# Nanobody swaps against an acyl-CoA thioesterase

The target is an acyl-CoA thioesterase from Alphaproteobacteria.

Target sequence: MGEDAFIWRRRVGFGDCDPARIAYTGKIPDFALEAIDAFWEDLLDGTNWFRMNVDLGIGCPFVHMEMDFKAPITPRTPLFCHVEPARLGTTSITFRVTGVQEERTCFVASFVAVFVREGELKKIPVPEHIRAALRGRFAHLRET

Starting nanobody, numbered sequentially along the chain: EVQLVESGGGLVQAGGSLRLSCVASGIDDGLPNMAWYRQPPGNERDWVATIDIVRKRYADSVKGRFTVSRDNAKNTLYLQMNSLEPEDTATYYCWDKLDKIWGQGTLVTVSS

Structures and outcomes alike are computed, so every statement about binding is a prediction from a modeled interface rather than a measurement.

## The CDR loops and the target's strands

Problem: How does I53F/K97V, in CDR2 and CDR3, compare with the starting baseline?

Solution: It underperforms badly in silico. In the baseline, I53 nestles against target I7, F80, H82 and V100, while K97 forms a salt bridge with target D4. Phenylalanine may crowd the first site, and valine cannot keep the bridge. The variant has no reliable modeled pose, so both explanations are tentative.

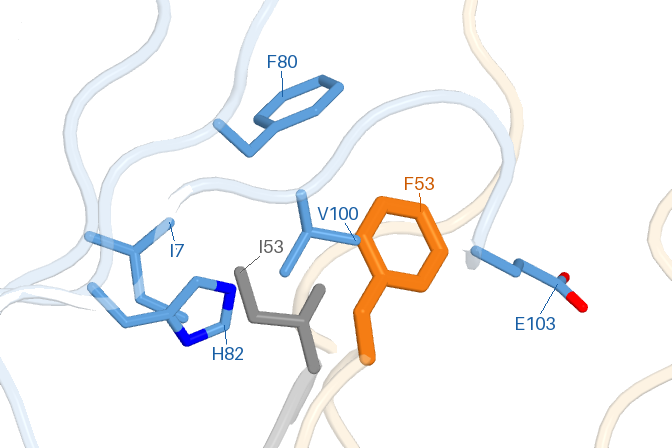
I53F near target I7, F80, H82 and V100, with the old side chain gray, the new one orange and target residues blue. In every panel, a dashed line is a polar contact in that particular model; some don't hold up in repeat predictions, and the text doesn't count them.

Problem: What happens with I53L/R55G, both in CDR2?

Solution: The calculation strongly disfavors it and settles on no clear pose. Leucine preserves the size of I53 but branches differently, which could alter the packing. Glycine removes the salt bridge from R55 to target E84 and may loosen the loop. Either swap could be responsible.

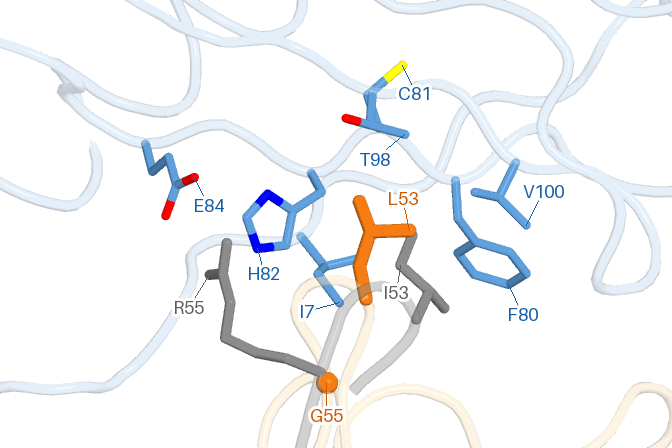
I53L/R55G laid onto the earlier design's pose, near target I7, F80, H82 and E84.

Problem: How does the CDR1 pair D29A/N33P fare?

Solution: It is expected to be a much weaker binder. D29 normally pairs with target R9 and rests against P78 and F80, while N33 hydrogen-bonds to the backbone of target A5 and touches I7. Alanine has no charge and proline no hydrogen-bond donor, so both polar links are probably lost, though the model cannot place this variant reliably.

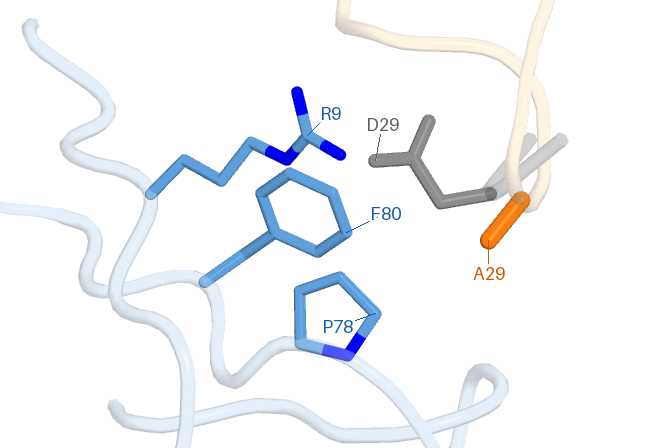
D29A laid onto the earlier design's pose, near target R9, P78 and F80.

Problem: What comes of putting aromatic rings in CDR1 and CDR2 with D29Y/I53F?

Solution: This variant falls far below the baseline in silico, with an uncertain pose. Tyrosine gives up the charge that complements target R9, and phenylalanine again brings bulk where isoleucine fits. Neither swap is tested alone, so the loss cannot be divided between them.

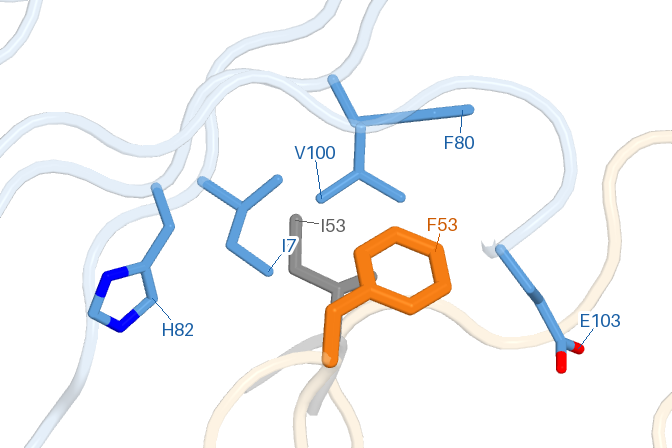
I53F beside target I7, F80, H82 and V100.

## CDR3 and CDR1 near target I7 and F80

Problem: What does the single CDR3 swap L98V do?

Solution: It is disfavored by the calculation. L98 lies against target F80, and the shorter valine may not reach that ring. No dependable pose is available to confirm this.

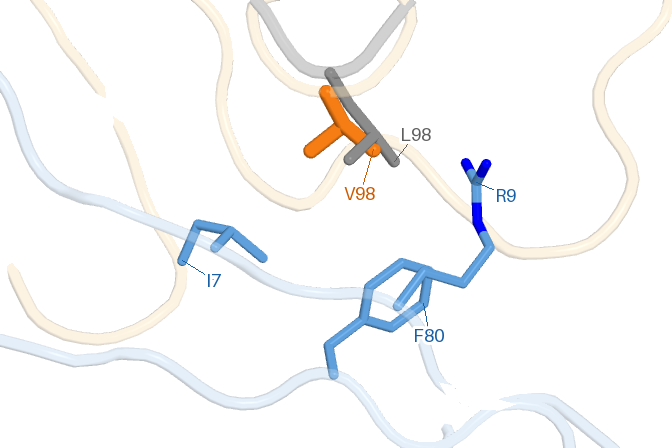
L98V near target I7, R9 and F80.

Problem: How does N33Q/D99N, in CDR1 and CDR3, compare?

Solution: It outperforms the baseline in silico, and both swaps carry forward. Like the asparagine before it, Q33 bonds to the backbone of target A5 and touches I7. Position 99 has no lasting target contact in either form, so these contacts do not explain the gain. Glutamine's extra reach might help, as might removing a negative charge.

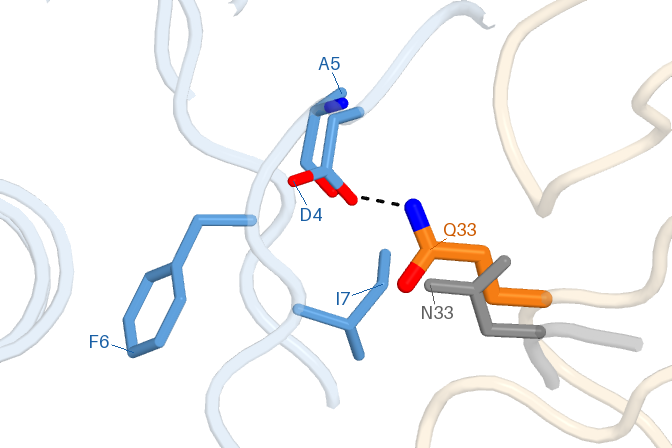
N33Q beside target D4, A5, F6 and I7.

Problem: What follows from Q33N/L98W, in the same two loops?

Solution: It performs about the same in silico, and the baseline stays. Whereas L98 only grazes target I7 and F80, tryptophan presses against both and against R9. However, N33 lacks the bond to target A5, binder P32 leaves target F80, and binder D52 loses a hydrogen bond to target H82. Gains and losses may cancel.

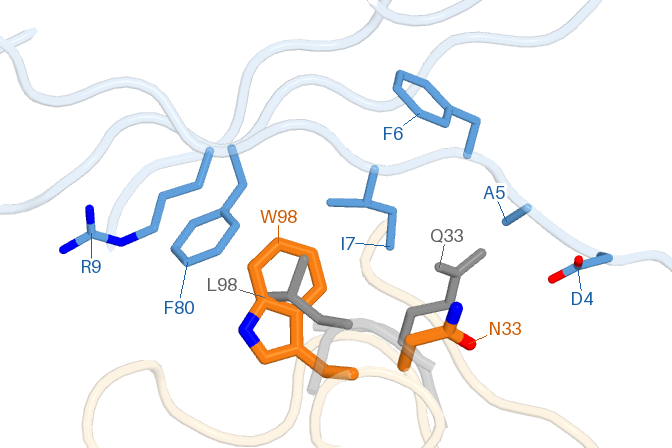
Q33N/L98W near target A5, I7, R9 and F80.

## Charge and packing in CDR2 and CDR1

Problem: What is the effect of reversing a CDR2 charge with R57D?

Solution: The variant is expected to be a weaker binder. R57 forms a salt bridge with target E3, whereas aspartate merely brushes target G2. Binder D52 also loses its bond to target H82, though it gains contact with I7. The target's acidic N-terminal loop seems to suit a positive partner.

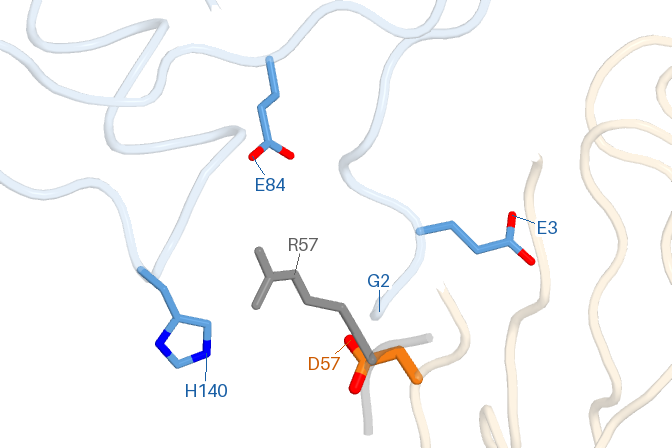
R57D near target G2, E3 and E84.

Problem: How does P32I in CDR1 fare?

Solution: The calculation favors it, and it becomes the baseline. Proline touches target F80, while isoleucine lies against both F80 and I7. Binder K97 also picks up contact with target D4. The branched hydrocarbon probably covers this nonpolar patch better, and replacing proline may let the loop adjust.

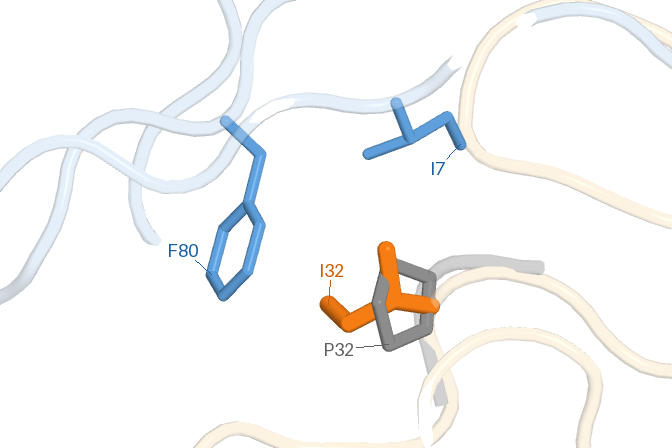
P32I beside target I7 and F80.

Problem: What happens to the new baseline with V54Q/R57H in CDR2?

Solution: Much weaker binding is predicted, with no trustworthy pose. V54 sits against target H82 and T98, where a longer, polar glutamine may fit poorly. Histidine is shorter than arginine and mostly neutral, making it an unlikely substitute in the salt bridge to target E3.

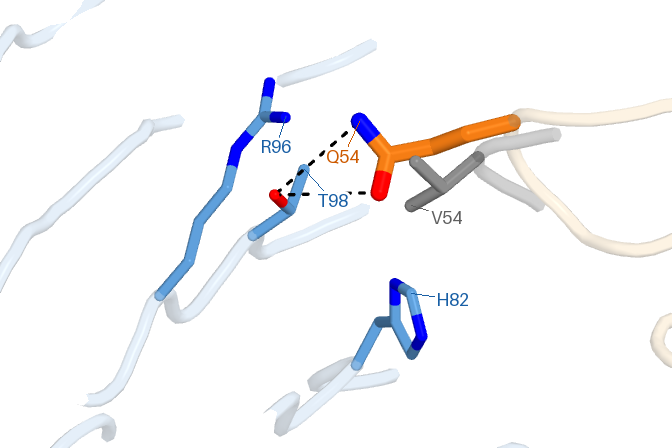
V54Q near target H82, R96 and T98.

## The I7 and F80 patch and its surroundings

Problem: How does D28T/L98F, in CDR1 and CDR3, compare?

Solution: It is expected to be a stronger binder, and both swaps join the baseline. Phenylalanine settles against target I7 and F80, which leucine only skims. Position 28 makes no persistent target contact before or after. The ring is the more visible explanation, but threonine may contribute indirectly.

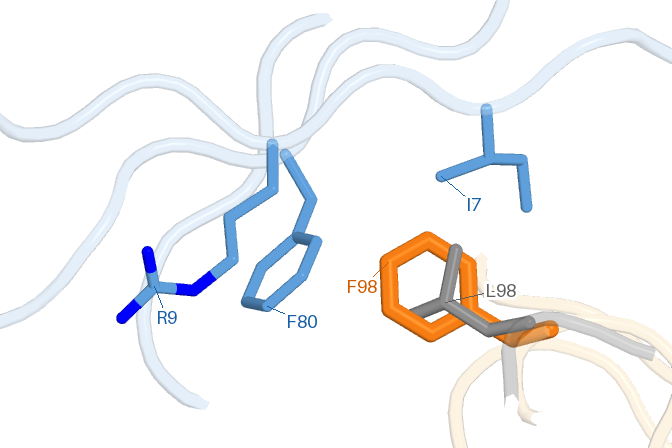
L98F near target I7, R9 and F80.

Problem: What does restoring two starting residues with I32P/F98L do?

Solution: The variant underperforms by a wide margin in silico. P32 touches target I7 and F80 here, just as isoleucine does, while L98 meets R9 and F80 instead of I7 and F80. With so many contacts surviving, the closeness of the fit or the loop shape may be what matters. T28 is still present, so it is not enough to sustain the earlier gains.

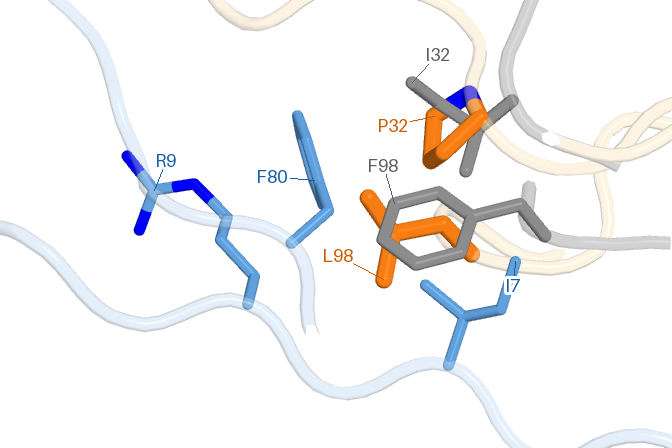
I32P/F98L beside target I7, R9 and F80.

Problem: How does R55S/F98M, in CDR2 and CDR3, fare?

Solution: It underperforms the baseline in silico. Methionine keeps contact with target I7 and F80, but serine forfeits the salt bridge to target E84, and binder D52 loses its bond to target H82. Those polar losses are a plausible cause, although flexible methionine may also pack less well than a ring.

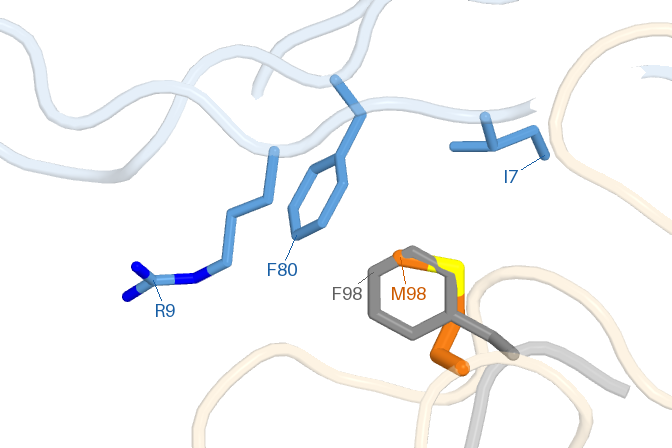
F98M near target I7, R9 and F80.

Problem: What comes of V54I/F98L, in those same loops?

Solution: The calculation disfavors it. I54 touches target H82 and T98 as valine does, while L98 makes only slight contact with target I7 and F80. The bond from binder D52 to target H82 disappears too. The pattern supports a ring at 98, without isolating its effect.

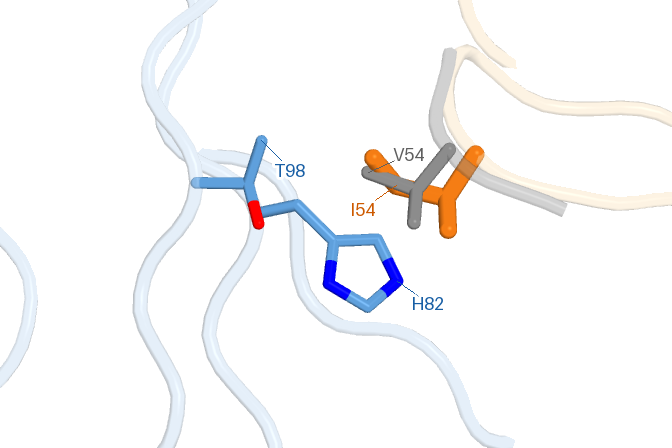
V54I beside target H82 and T98.

Problem: How does I32P/Q33N in CDR1 compare?

Solution: It is expected to be a far weaker binder. P32 still meets target I7 and F80, and N33 still touches I7, but the hydrogen bond to target A5 is gone. Asparagine makes that bond in the starting design, so its ability to do so apparently depends on its surroundings. Proline's rigidity may add to the loss.

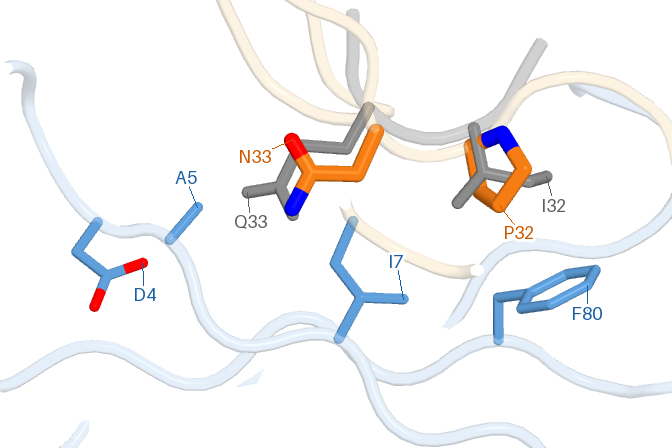
I32P/Q33N near target D4, A5, I7 and F80.

Problem: What is the result of larger side chains in CDR1 and CDR3, with I32Y/F98W?

Solution: The variant is heavily disfavored by the calculation, and its pose is unresolved. I32 and F98 share target I7 and F80, so enlarging both may overfill the space. Tryptophan at 98 is accommodated in the earlier variant with P32, which points toward the tyrosine or the combination.

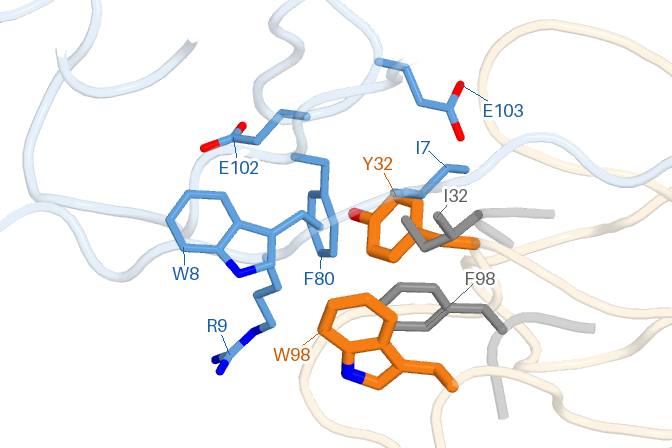
I32Y/F98W near target I7, R9 and F80.

## CDR2 beside target H82

Problem: What does lengthening a CDR2 acid with D52E do?

Solution: It underperforms severely in silico. D52 touches target I7 and hydrogen-bonds to H82. Glutamate instead bonds to the backbone of target A5 and approaches the like-charged D4. Binder I53 loses its packing on target I7, F80 and H82 and gains contact with E103. One extra methylene appears to displace the loop's main hydrophobic contact.

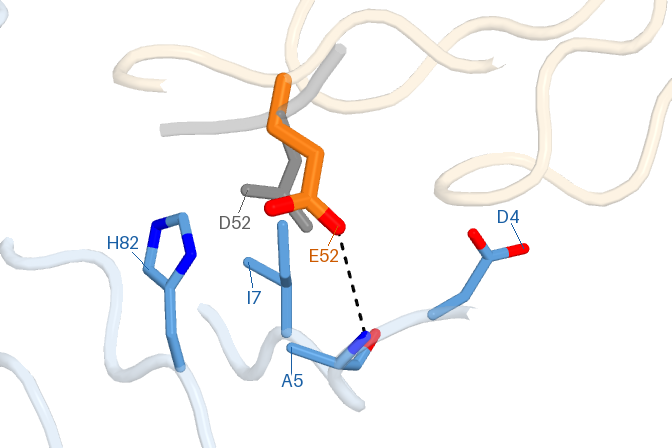
D52E near target D4, A5, I7 and H82.

## The assembled interface

The best design carries D28T/P32I/N33Q/L98F/D99N. It far outperforms the starting nanobody in silico, and its interface is modeled with confidence.

Final sequence: EVQLVESGGGLVQAGGSLRLSCVASGITDGLIQMAWYRQPPGNERDWVATIDIVRKRYADSVKGRFTVSRDNAKNTLYLQMNSLEPEDTATYYCWDKFNKIWGQGTLVTVSS

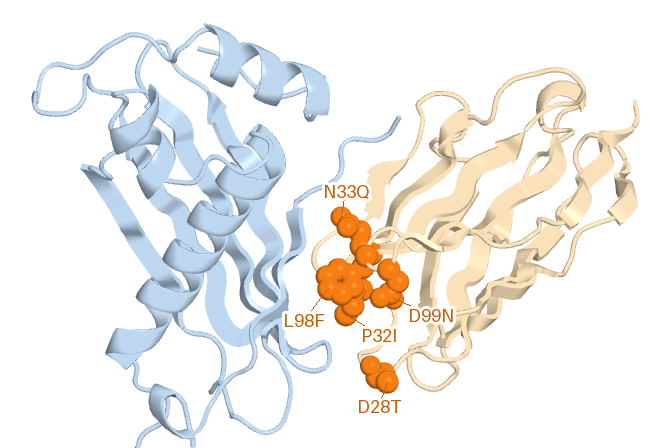
The final complex, with the target pale blue, the binder pale orange and side chains that differ from the start as orange spheres.

## What this target wants from a binder

The predictions favor close nonpolar coverage of target I7 and F80, supplied by binder I32, I53 and F98, with V54 resting against target H82 and T98. Isoleucine at 32 has direct support from a single swap, while the preferences at 53, 54 and 98 rest largely on paired swaps.

Around that patch, they favor polar side chains of suitable length and charge. Binder D52 bonds to target H82, and binder Q33 to the backbone of target A5. Binder D29, R55 and R57 form salt bridges with target R9, E84 and E3, respectively. Binder T28 and N99 accompany improvements but have no established role.

The calculation argues against proline at 32, valine at 98, glutamate at 52 and aspartate at 57. Less conclusively, it also argues against replacing I53, removing the salt bridges, or enlarging 32 and 98 together.